# Mutating an antibody Fv against an NfeD-like domain

The target comes from an NfeD-like C-terminal domain-containing protein of Mycobacteriales.

Target sequence: MSDASVIGCVGTLIVATRGADGPGEVILSVRGTREAFLARSDEPLPKGTNVLVVGVRGARTVIVEPWTQMVATELFS

Starting Fv: VH: QVQLVQSGAEVKKPGASVKVSCKAFGYTFTKYFIHWVRQAPGQGLEWVGWIYPNNGYTNYAQKFQGRVTMTRDTSISTAYMELSRLRSDDTAVYYCARMRPGRPAFDIWGQGTMVTVSS VL: DIQMTQSPSSVSASVGDRVTIACRASESIGTWLNWYQQRPGKAPQLLIYAASNLQSGVPSRFSGSGSGTDFTLTINSLQPEDFATYYCQQTLQFPTTFGGGTKLEIK

Predicted structure:
Amino acid sequence: MSDASVIGCVGTLIVATRGADGPGEVILSVRGTREAFLARSDEPLPKGTNVLVVGVRGARTVIVEPWTQMVATELFS
Amino acid sequence: QVQLVQSGAEVKKPGASVKVSCKAFGYTFTKYFIHWVRQAPGQGLEWVGWIYPNNGYTNYAQKFQGRVTMTRDTSISTAYMELSRLRSDDTAVYYCARMRPGRPAFDIWGQGTMVTVSS
Amino acid sequence: DIQMTQSPSSVSASVGDRVTIACRASESIGTWLNWYQQRPGKAPQLLIYAASNLQSGVPSRFSGSGSGTDFTLTINSLQPEDFATYYCQQTLQFPTTFGGGTKLEIK
Repeated sequence: MSDASVIGCVGTLIVATRGADGPGEVILSVRGTREAFLARSDEPLPKGTNVLVVGVRGARTVIVEPWTQMVATELFS
Repeated sequence: QVQLVQSGAEVKKPGASVKVSCKAFGYTFTKYFIHWVRQAPGQGLEWVGWIYPNNGYTNYAQKFQGRVTMTRDTSISTAYMELSRLRSDDTAVYYCARMRPGRPAFDIWGQGTMVTVSS
Repeated sequence: DIQMTQSPSSVSASVGDRVTIACRASESIGTWLNWYQQRPGKAPQLLIYAASNLQSGVPSRFSGSGSGTDFTLTINSLQPEDFATYYCQQTLQFPTTFGGGTKLEIK
């Protein structure tokens, strides 16, 4: 499976990301199969954060953004 | 103020392609997804896909995979959707809409672009 | 894919009435549901995000409720400008999907 096929998938971090200091790990559902990928993000994100795959970097590494439901007062948290 | 302005109506023959533009004003273009949604006359809303202008990556609805291409030019804050091999059931108003990652809702929509496909 | 079913498909009501519109998801979507209003000839406009939160500038006569699979949009004291078509949308996952719409007409 090409890494690009995971763009648009939502998943949950099982290992926190550390921003510039290193990747975490995310579990994604890919055509009904749950698979682990390395996950990178600009800001550190804790384990358990829901994320959207917005890009790919090489083999089995995804770029993620938080995929949350922020209300107005939480836009910067 | 904050707005999305789309290109004008298009009339096309079956088999042709159409490219619709969506220019963003009043906000940081690279921080928001641009979604494309279409609406056939008298019908509901159908999601076509998104582009993330930050990096140019895209995600398309399966029914458009292979016929749609979404691109952007960050220097002019503009997103594009090109649909190829047009057929009569592609006749619709095509909307662009923005979405920020932390609030998955389409809070600003373009005015829509009517694309008519007729022989 | 998650299917969204709206009911009714149309409703006739008078100014001042209270109207409710239902939306049902084919599987649980938590609170990942939005409501949009579309006036004839215009683009949709966001009313409600995350099931129950009013978008900035939306009158308080609009409210949303529900979680899981069943959701409701309520309009208290209907105004002339509220005659439009209303769509629900799930955003839990892509492809994001919309309900079929509910057309609200003046009686």

The site spans a hydrophobic patch on the target (I7, L52, V54) and the stretch from E65 to L75. CDR-H2 covers the patch, while CDR-H3 and the VL loops meet W67 and Q69. Binder residues carry the prefix VH or VL and are numbered sequentially along each chain; other residues are the target's.

Each design is built from, and compared with, the best so far, called the reference. All structures and binding effects are computed, not measured.

## VH W50M/N55Q

In CDR-H2, VH W50 rests against I7, and VH N55 hydrogen-bonds to the V54 backbone. In terms of predicted binding, the pair makes the Fv far inferior to the reference. No reliable pose emerges, so lost aromatic packing and an overlong amide side chain both remain possible causes.

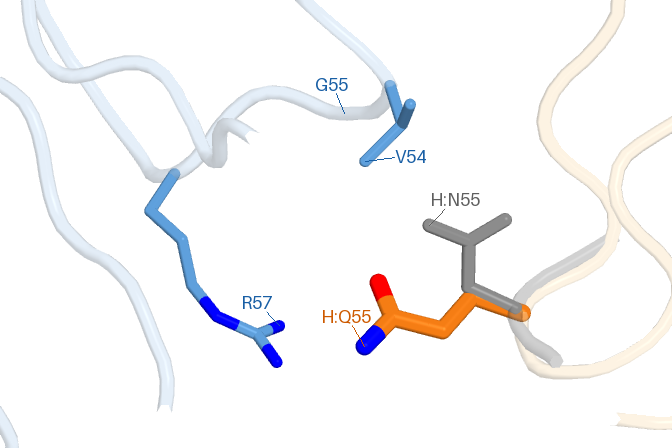
VH N55Q overlaid on the reference pose near target V54 and G55, with the old side chain gray, the new one orange and target residues blue. In every panel, a dashed line is a polar contact in that particular model; the text counts only contacts that most of the models share.

## VH R100Y/F106M

In CDR-H3, VH R100 grazes L75, and VH F106 makes no lasting target contact. Given these mutations, the model expects improved binding, and this design becomes the reference. VH Y100 only brushes M70, and VH M106 stays off the target. Elsewhere, VH F33 and VH P101 gain packing against W67 and the VH G102 backbone bonds to T68, although VL L92 loses its bond to W67. The benefit may come indirectly, through loop shape.

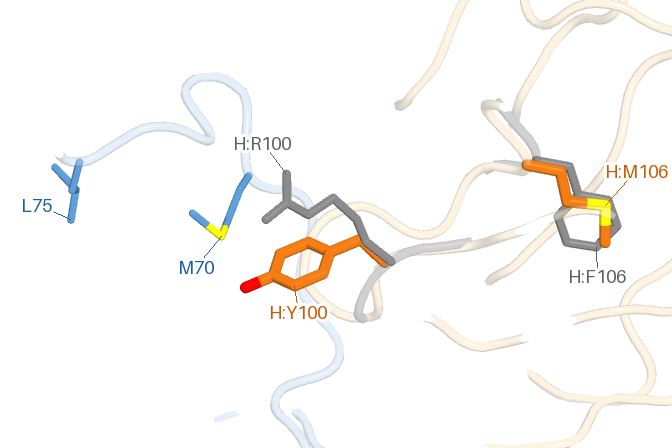
VH R100Y/F106M with target M70 and L75.

## VH P104L

VH P104 in CDR-H3 lies against W67. With leucine here, predicted affinity falls far below the reference. The complex cannot be modelled with confidence; proline's rigid ring may be needed to shape the loop.

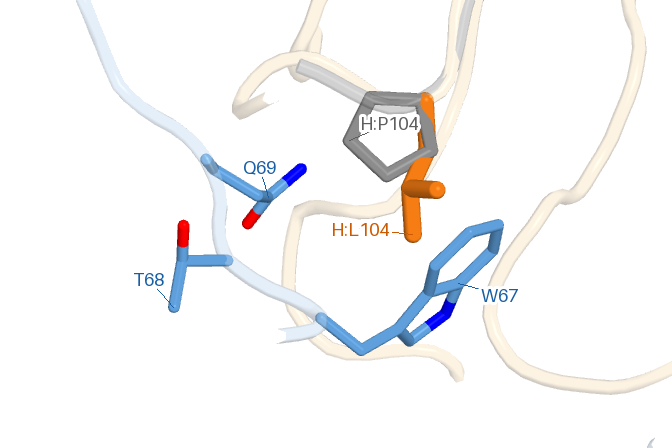
VH P104L overlaid on the reference pose beside target W67, T68 and Q69.

## VH G102I/VL Y49D

VH G102 makes backbone hydrogen bonds to T68 and M70, while framework residue VL Y49 skims M70 and V71. The bottom line is little change in predicted binding, so the reference stays. VH I102 trades those bonds for packing against T68, V71 and A72, perhaps an even exchange. VL D49 has no persistent contact.

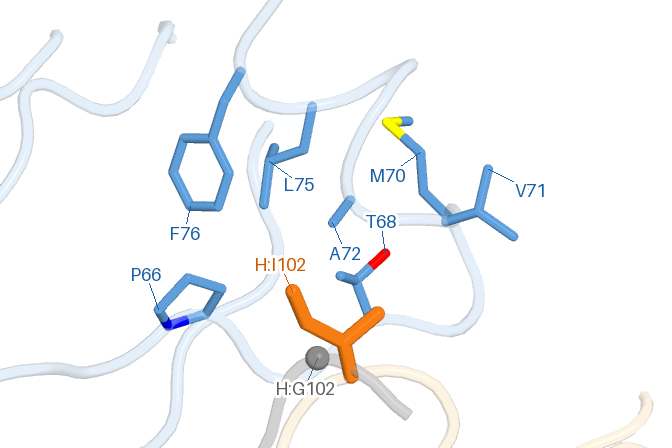
VH G102I among target T68, M70, V71 and A72.

## VH G102I/VL L92I

The same glycine mutation is paired with one at VL L92, which lightly touches V10 and W67 from CDR-L3. In modelled binding, the design is on par with the reference and is not kept. Here VH I102 retains the M70 backbone bond and leans on P66 and M70, possibly offsetting the lost T68 bond. VL I92 remains peripheral.

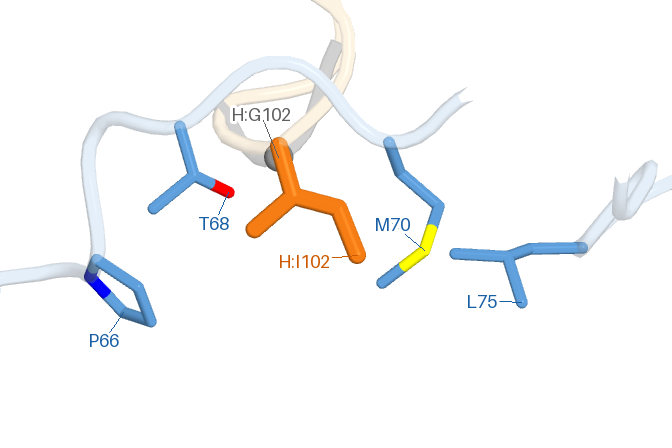
VH G102I with target P66, T68 and M70.

## VH Y52W/G102H

VH Y52 in CDR-H2 contacts V54 and hydrogen-bonds to E65; VH G102 holds T68 and M70 through its backbone. Given this pair, the model expects stronger binding, and both mutations are carried forward. VH W52 packs against V54 and E65 without the hydrogen bond. VH H102 keeps the backbone bonds, bonds to E65 and contacts P66 and M70. Added packing with the backbone pairing intact may explain the gain, but neither mutation is tested alone.

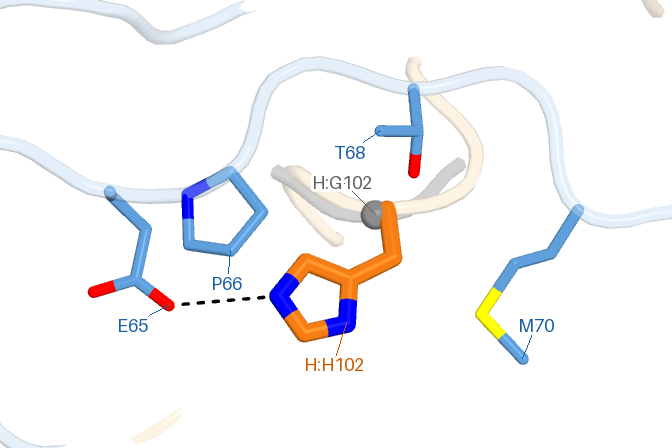
VH G102H with target E65, P66, T68 and M70.

## VH W50Q/VL N53R

VH W50 now covers I7 and V54, and VL N53 in CDR-L2 just reaches V71. Predicted affinity drops sharply relative to the reference, and no dependable pose is found. Polar glutamine is plausibly a poor cover for the hydrophobic patch, though the arginine may contribute.

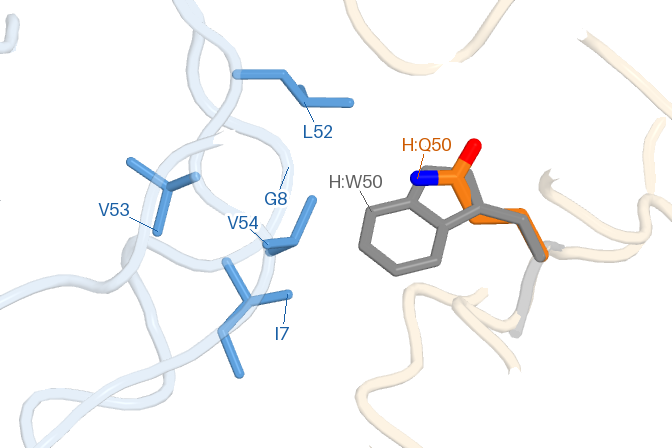
VH W50Q overlaid on the reference pose near target I7, L52 and V54.

## VH W50T/VL F94T

VH W50 sits on I7 and V54, and VL F94 in CDR-L3 on L52 and W67. The computed result is much poorer binding. The Fv has no convincing placement, probably because small threonines cannot fill the space left by two aromatic side chains.

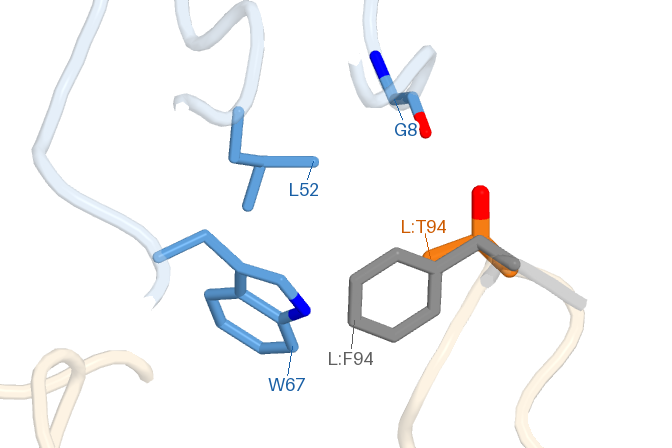
VL F94T overlaid on the reference pose near target G8, L52 and W67.

## VH F33L

VH F33 in CDR-H1 touches L52, V54 and W67. In terms of predicted binding, leucine makes the Fv superior, and it joins the reference. VH L33 contacts only W67, but VH W50 spreads onto G8 and L52, and VL F94 reaches G8. The smaller side chain seems to let its neighbors settle, outweighing a lost hydrogen bond from VL W32 to Q69.

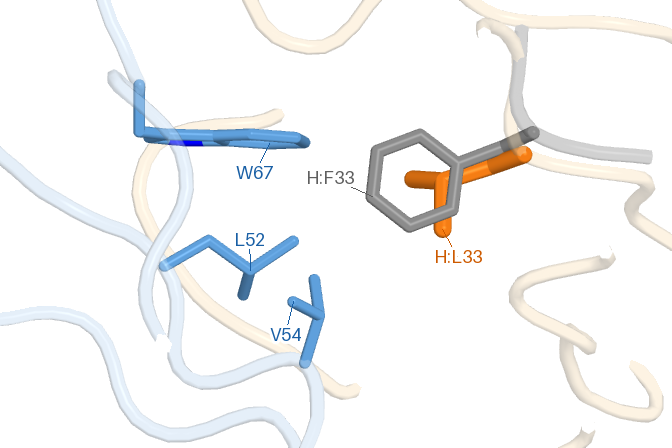
VH F33L with target L52, V54 and W67.

## VL Y49V/T91I

VL Y49 brushes M70, V71 and A72, and the backbone of VL T91 in CDR-L3 bonds to W67. Given these mutations, the model expects essentially unaltered binding, and neither is kept. VL I91 preserves the bond and adds packing against W67, while VL V49 loses touch with the target. Small gains and losses may cancel.

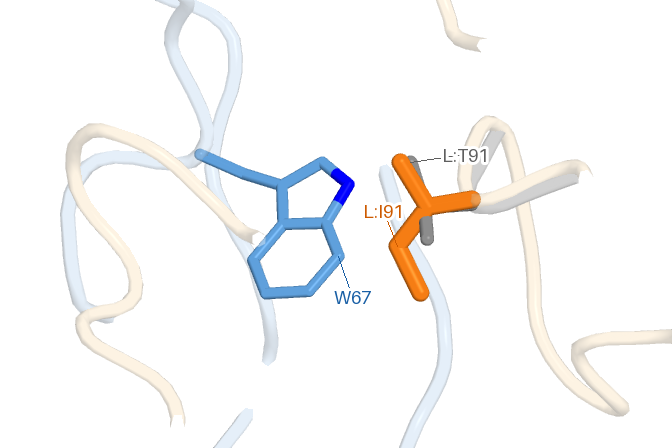
VL T91I beside target W67.

## VH P104V/VL F94L

Both original residues flank W67, and VL F94 also meets G8 and L52. Computed affinity is greatly decreased relative to the reference. VH V104 still contacts W67 and adds a backbone bond to T68, but VL L94 retains only G8, and VH P101 leaves W67. A looser enclosure of the target tryptophan is a likely cause.

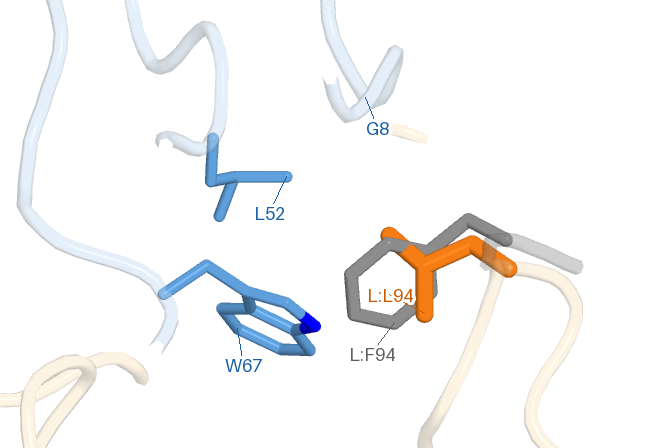
VL F94L with target G8, L52 and W67.

## VH R103M

VH R103 in CDR-H3 lies against L75 in a target helix. On balance, predicted binding is unaffected, and the arginine stays. VH M103 contacts both L75 and M70, suggesting that a positive charge is dispensable here.

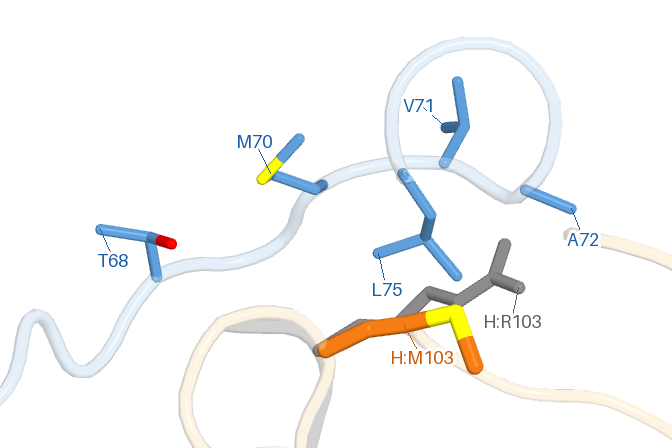
VH R103M near target M70, A72 and L75.

## VH L33D/VL A50R

VH L33 abuts W67, and VL A50 in CDR-L2 abuts Q69. In modelled binding, the pair leaves the Fv far inferior to the reference, with no trustworthy pose. Burying a carboxylate beside W67 or crowding Q69 with arginine could each be responsible.

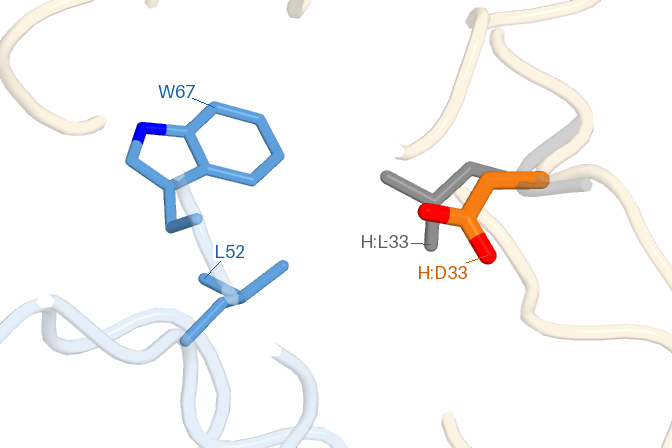
VH L33D overlaid on the reference pose near target L52 and W67.

## VH H102R/VL W32F

The VH H102 side chain meets E65, P66 and M70, while VL W32 in CDR-L1 spans W67, T68 and Q69. Given this pair, the model expects similar binding, so the reference stands. VH R102 swaps the E65 bond for a salt bridge to E43 and keeps its other contacts. VL F32 still covers W67 and Q69, which apparently suffices.

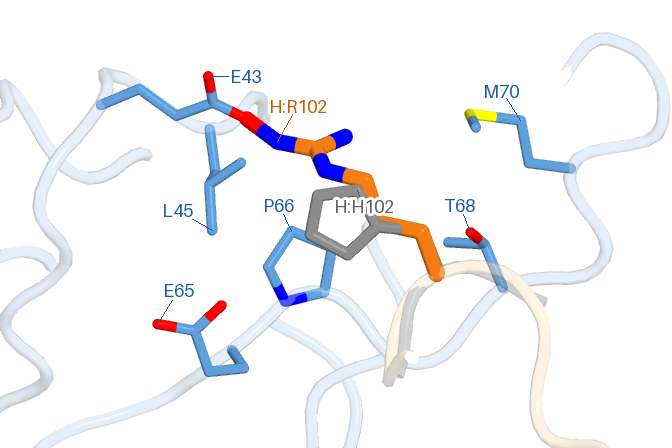
VH H102R with target E43, E65, P66 and M70.

## VH W52H/VL W32H

VH W52 lies over V54 and E65, and VL W32 over W67 through Q69. With two histidines, predicted affinity is far below the reference. VH H52 bonds to E65 and VL H32 to Q69, but both VL H32 and VH L33 lose W67. The new hydrogen bonds seem unable to repay the lost packing.

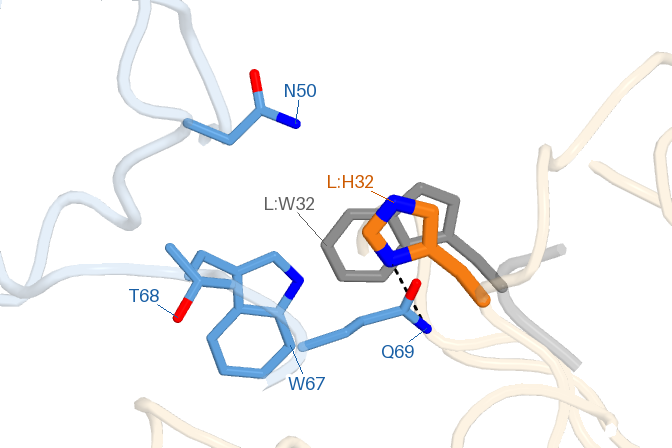
VL W32H with target W67, T68 and Q69.

## VH H102Y/VL F94M

VH H102 hydrogen-bonds to E65, and VL F94 touches G8, L52 and W67. The bottom line is about the same predicted binding, and neither mutation is adopted. VH Y102 keeps the packing and backbone bonds but not the E65 bond, which therefore looks nonessential. VL M94 loses L52 but, unlike the earlier leucine, still reaches W67.

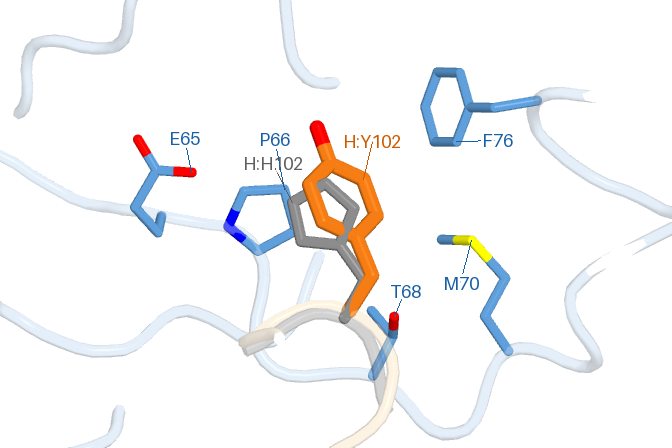
VH H102Y with target E65, P66, T68 and M70.

## VH P104G

The ring of VH P104 rests on W67. In terms of predicted binding, glycine makes the Fv inferior to the reference. VH G104 only grazes W67 and T68, VH L33 loses W67, and VH P101 loses its backbone bond to T68. Proline probably both packs and braces the loop.

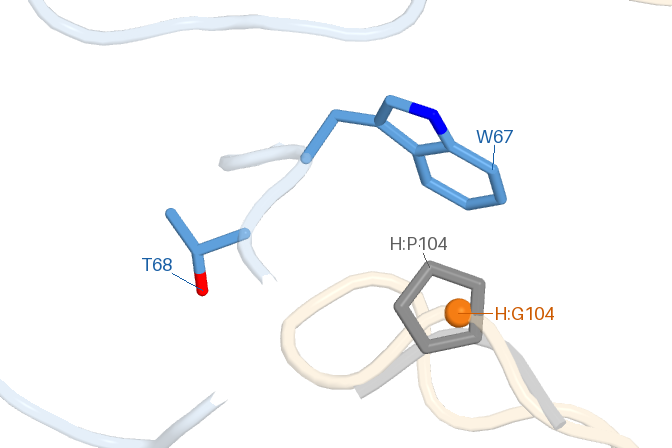
VH P104G beside target W67 and T68.

## VH F33L/Y52W/R100Y/G102H/F106M

The best design carries these five mutations with VL unchanged. It is predicted to bind far better than the starting Fv, through a confidently modelled interface.

Final Fv: VH: QVQLVQSGAEVKKPGASVKVSCKAFGYTFTKYLIHWVRQAPGQGLEWVGWIWPNNGYTNYAQKFQGRVTMTRDTSISTAYMELSRLRSDDTAVYYCARMYPHRPAMDIWGQGTMVTVSS VL: DIQMTQSPSSVSASVGDRVTIACRASESIGTWLNWYQQRPGKAPQLLIYAASNLQSGVPSRFSGSGSGTDFTLTINSLQPEDFATYYCQQTLQFPTTFGGGTKLEIK

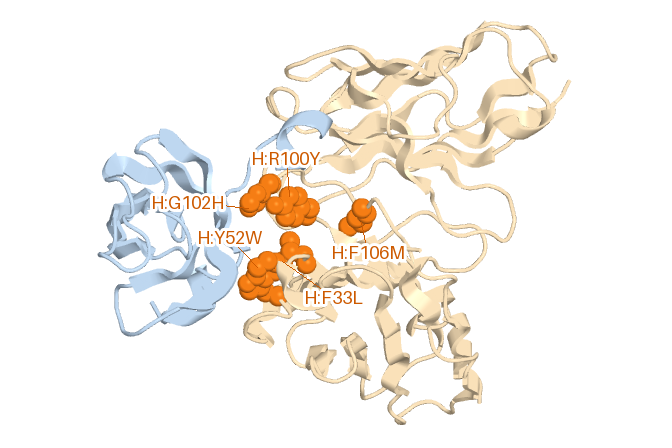
The final complex, with the target pale blue, the binder pale orange and side chains that differ from the start as orange spheres.

## What the predictions favor

The predictions favor a nonpolar enclosure for target W67, formed by VH L33, VH M99, VH P101, VH P104, VL W32 and VL F94. Leucine is preferred to phenylalanine at VH 33, and proline to every alternative tried at VH 104. Phenylalanine at VL 32 and methionine at VL 94 appear tolerable.

Over target I7, L52 and V54, the model favors large aromatics at VH 50 and VH 52, with VH N55, VH Y57 and VH N59 bonding to the target backbone. VH 102 accepts histidine, arginine or tyrosine, each packing against P66 and M70 while keeping backbone bonds to T68 and M70.

The changes to avoid are smaller or polar replacements for VH W50, histidines in place of the other interface tryptophans, and new charges beside W67 and Q69. Each of these warnings rests on paired mutations, so individual contributions remain uncertain.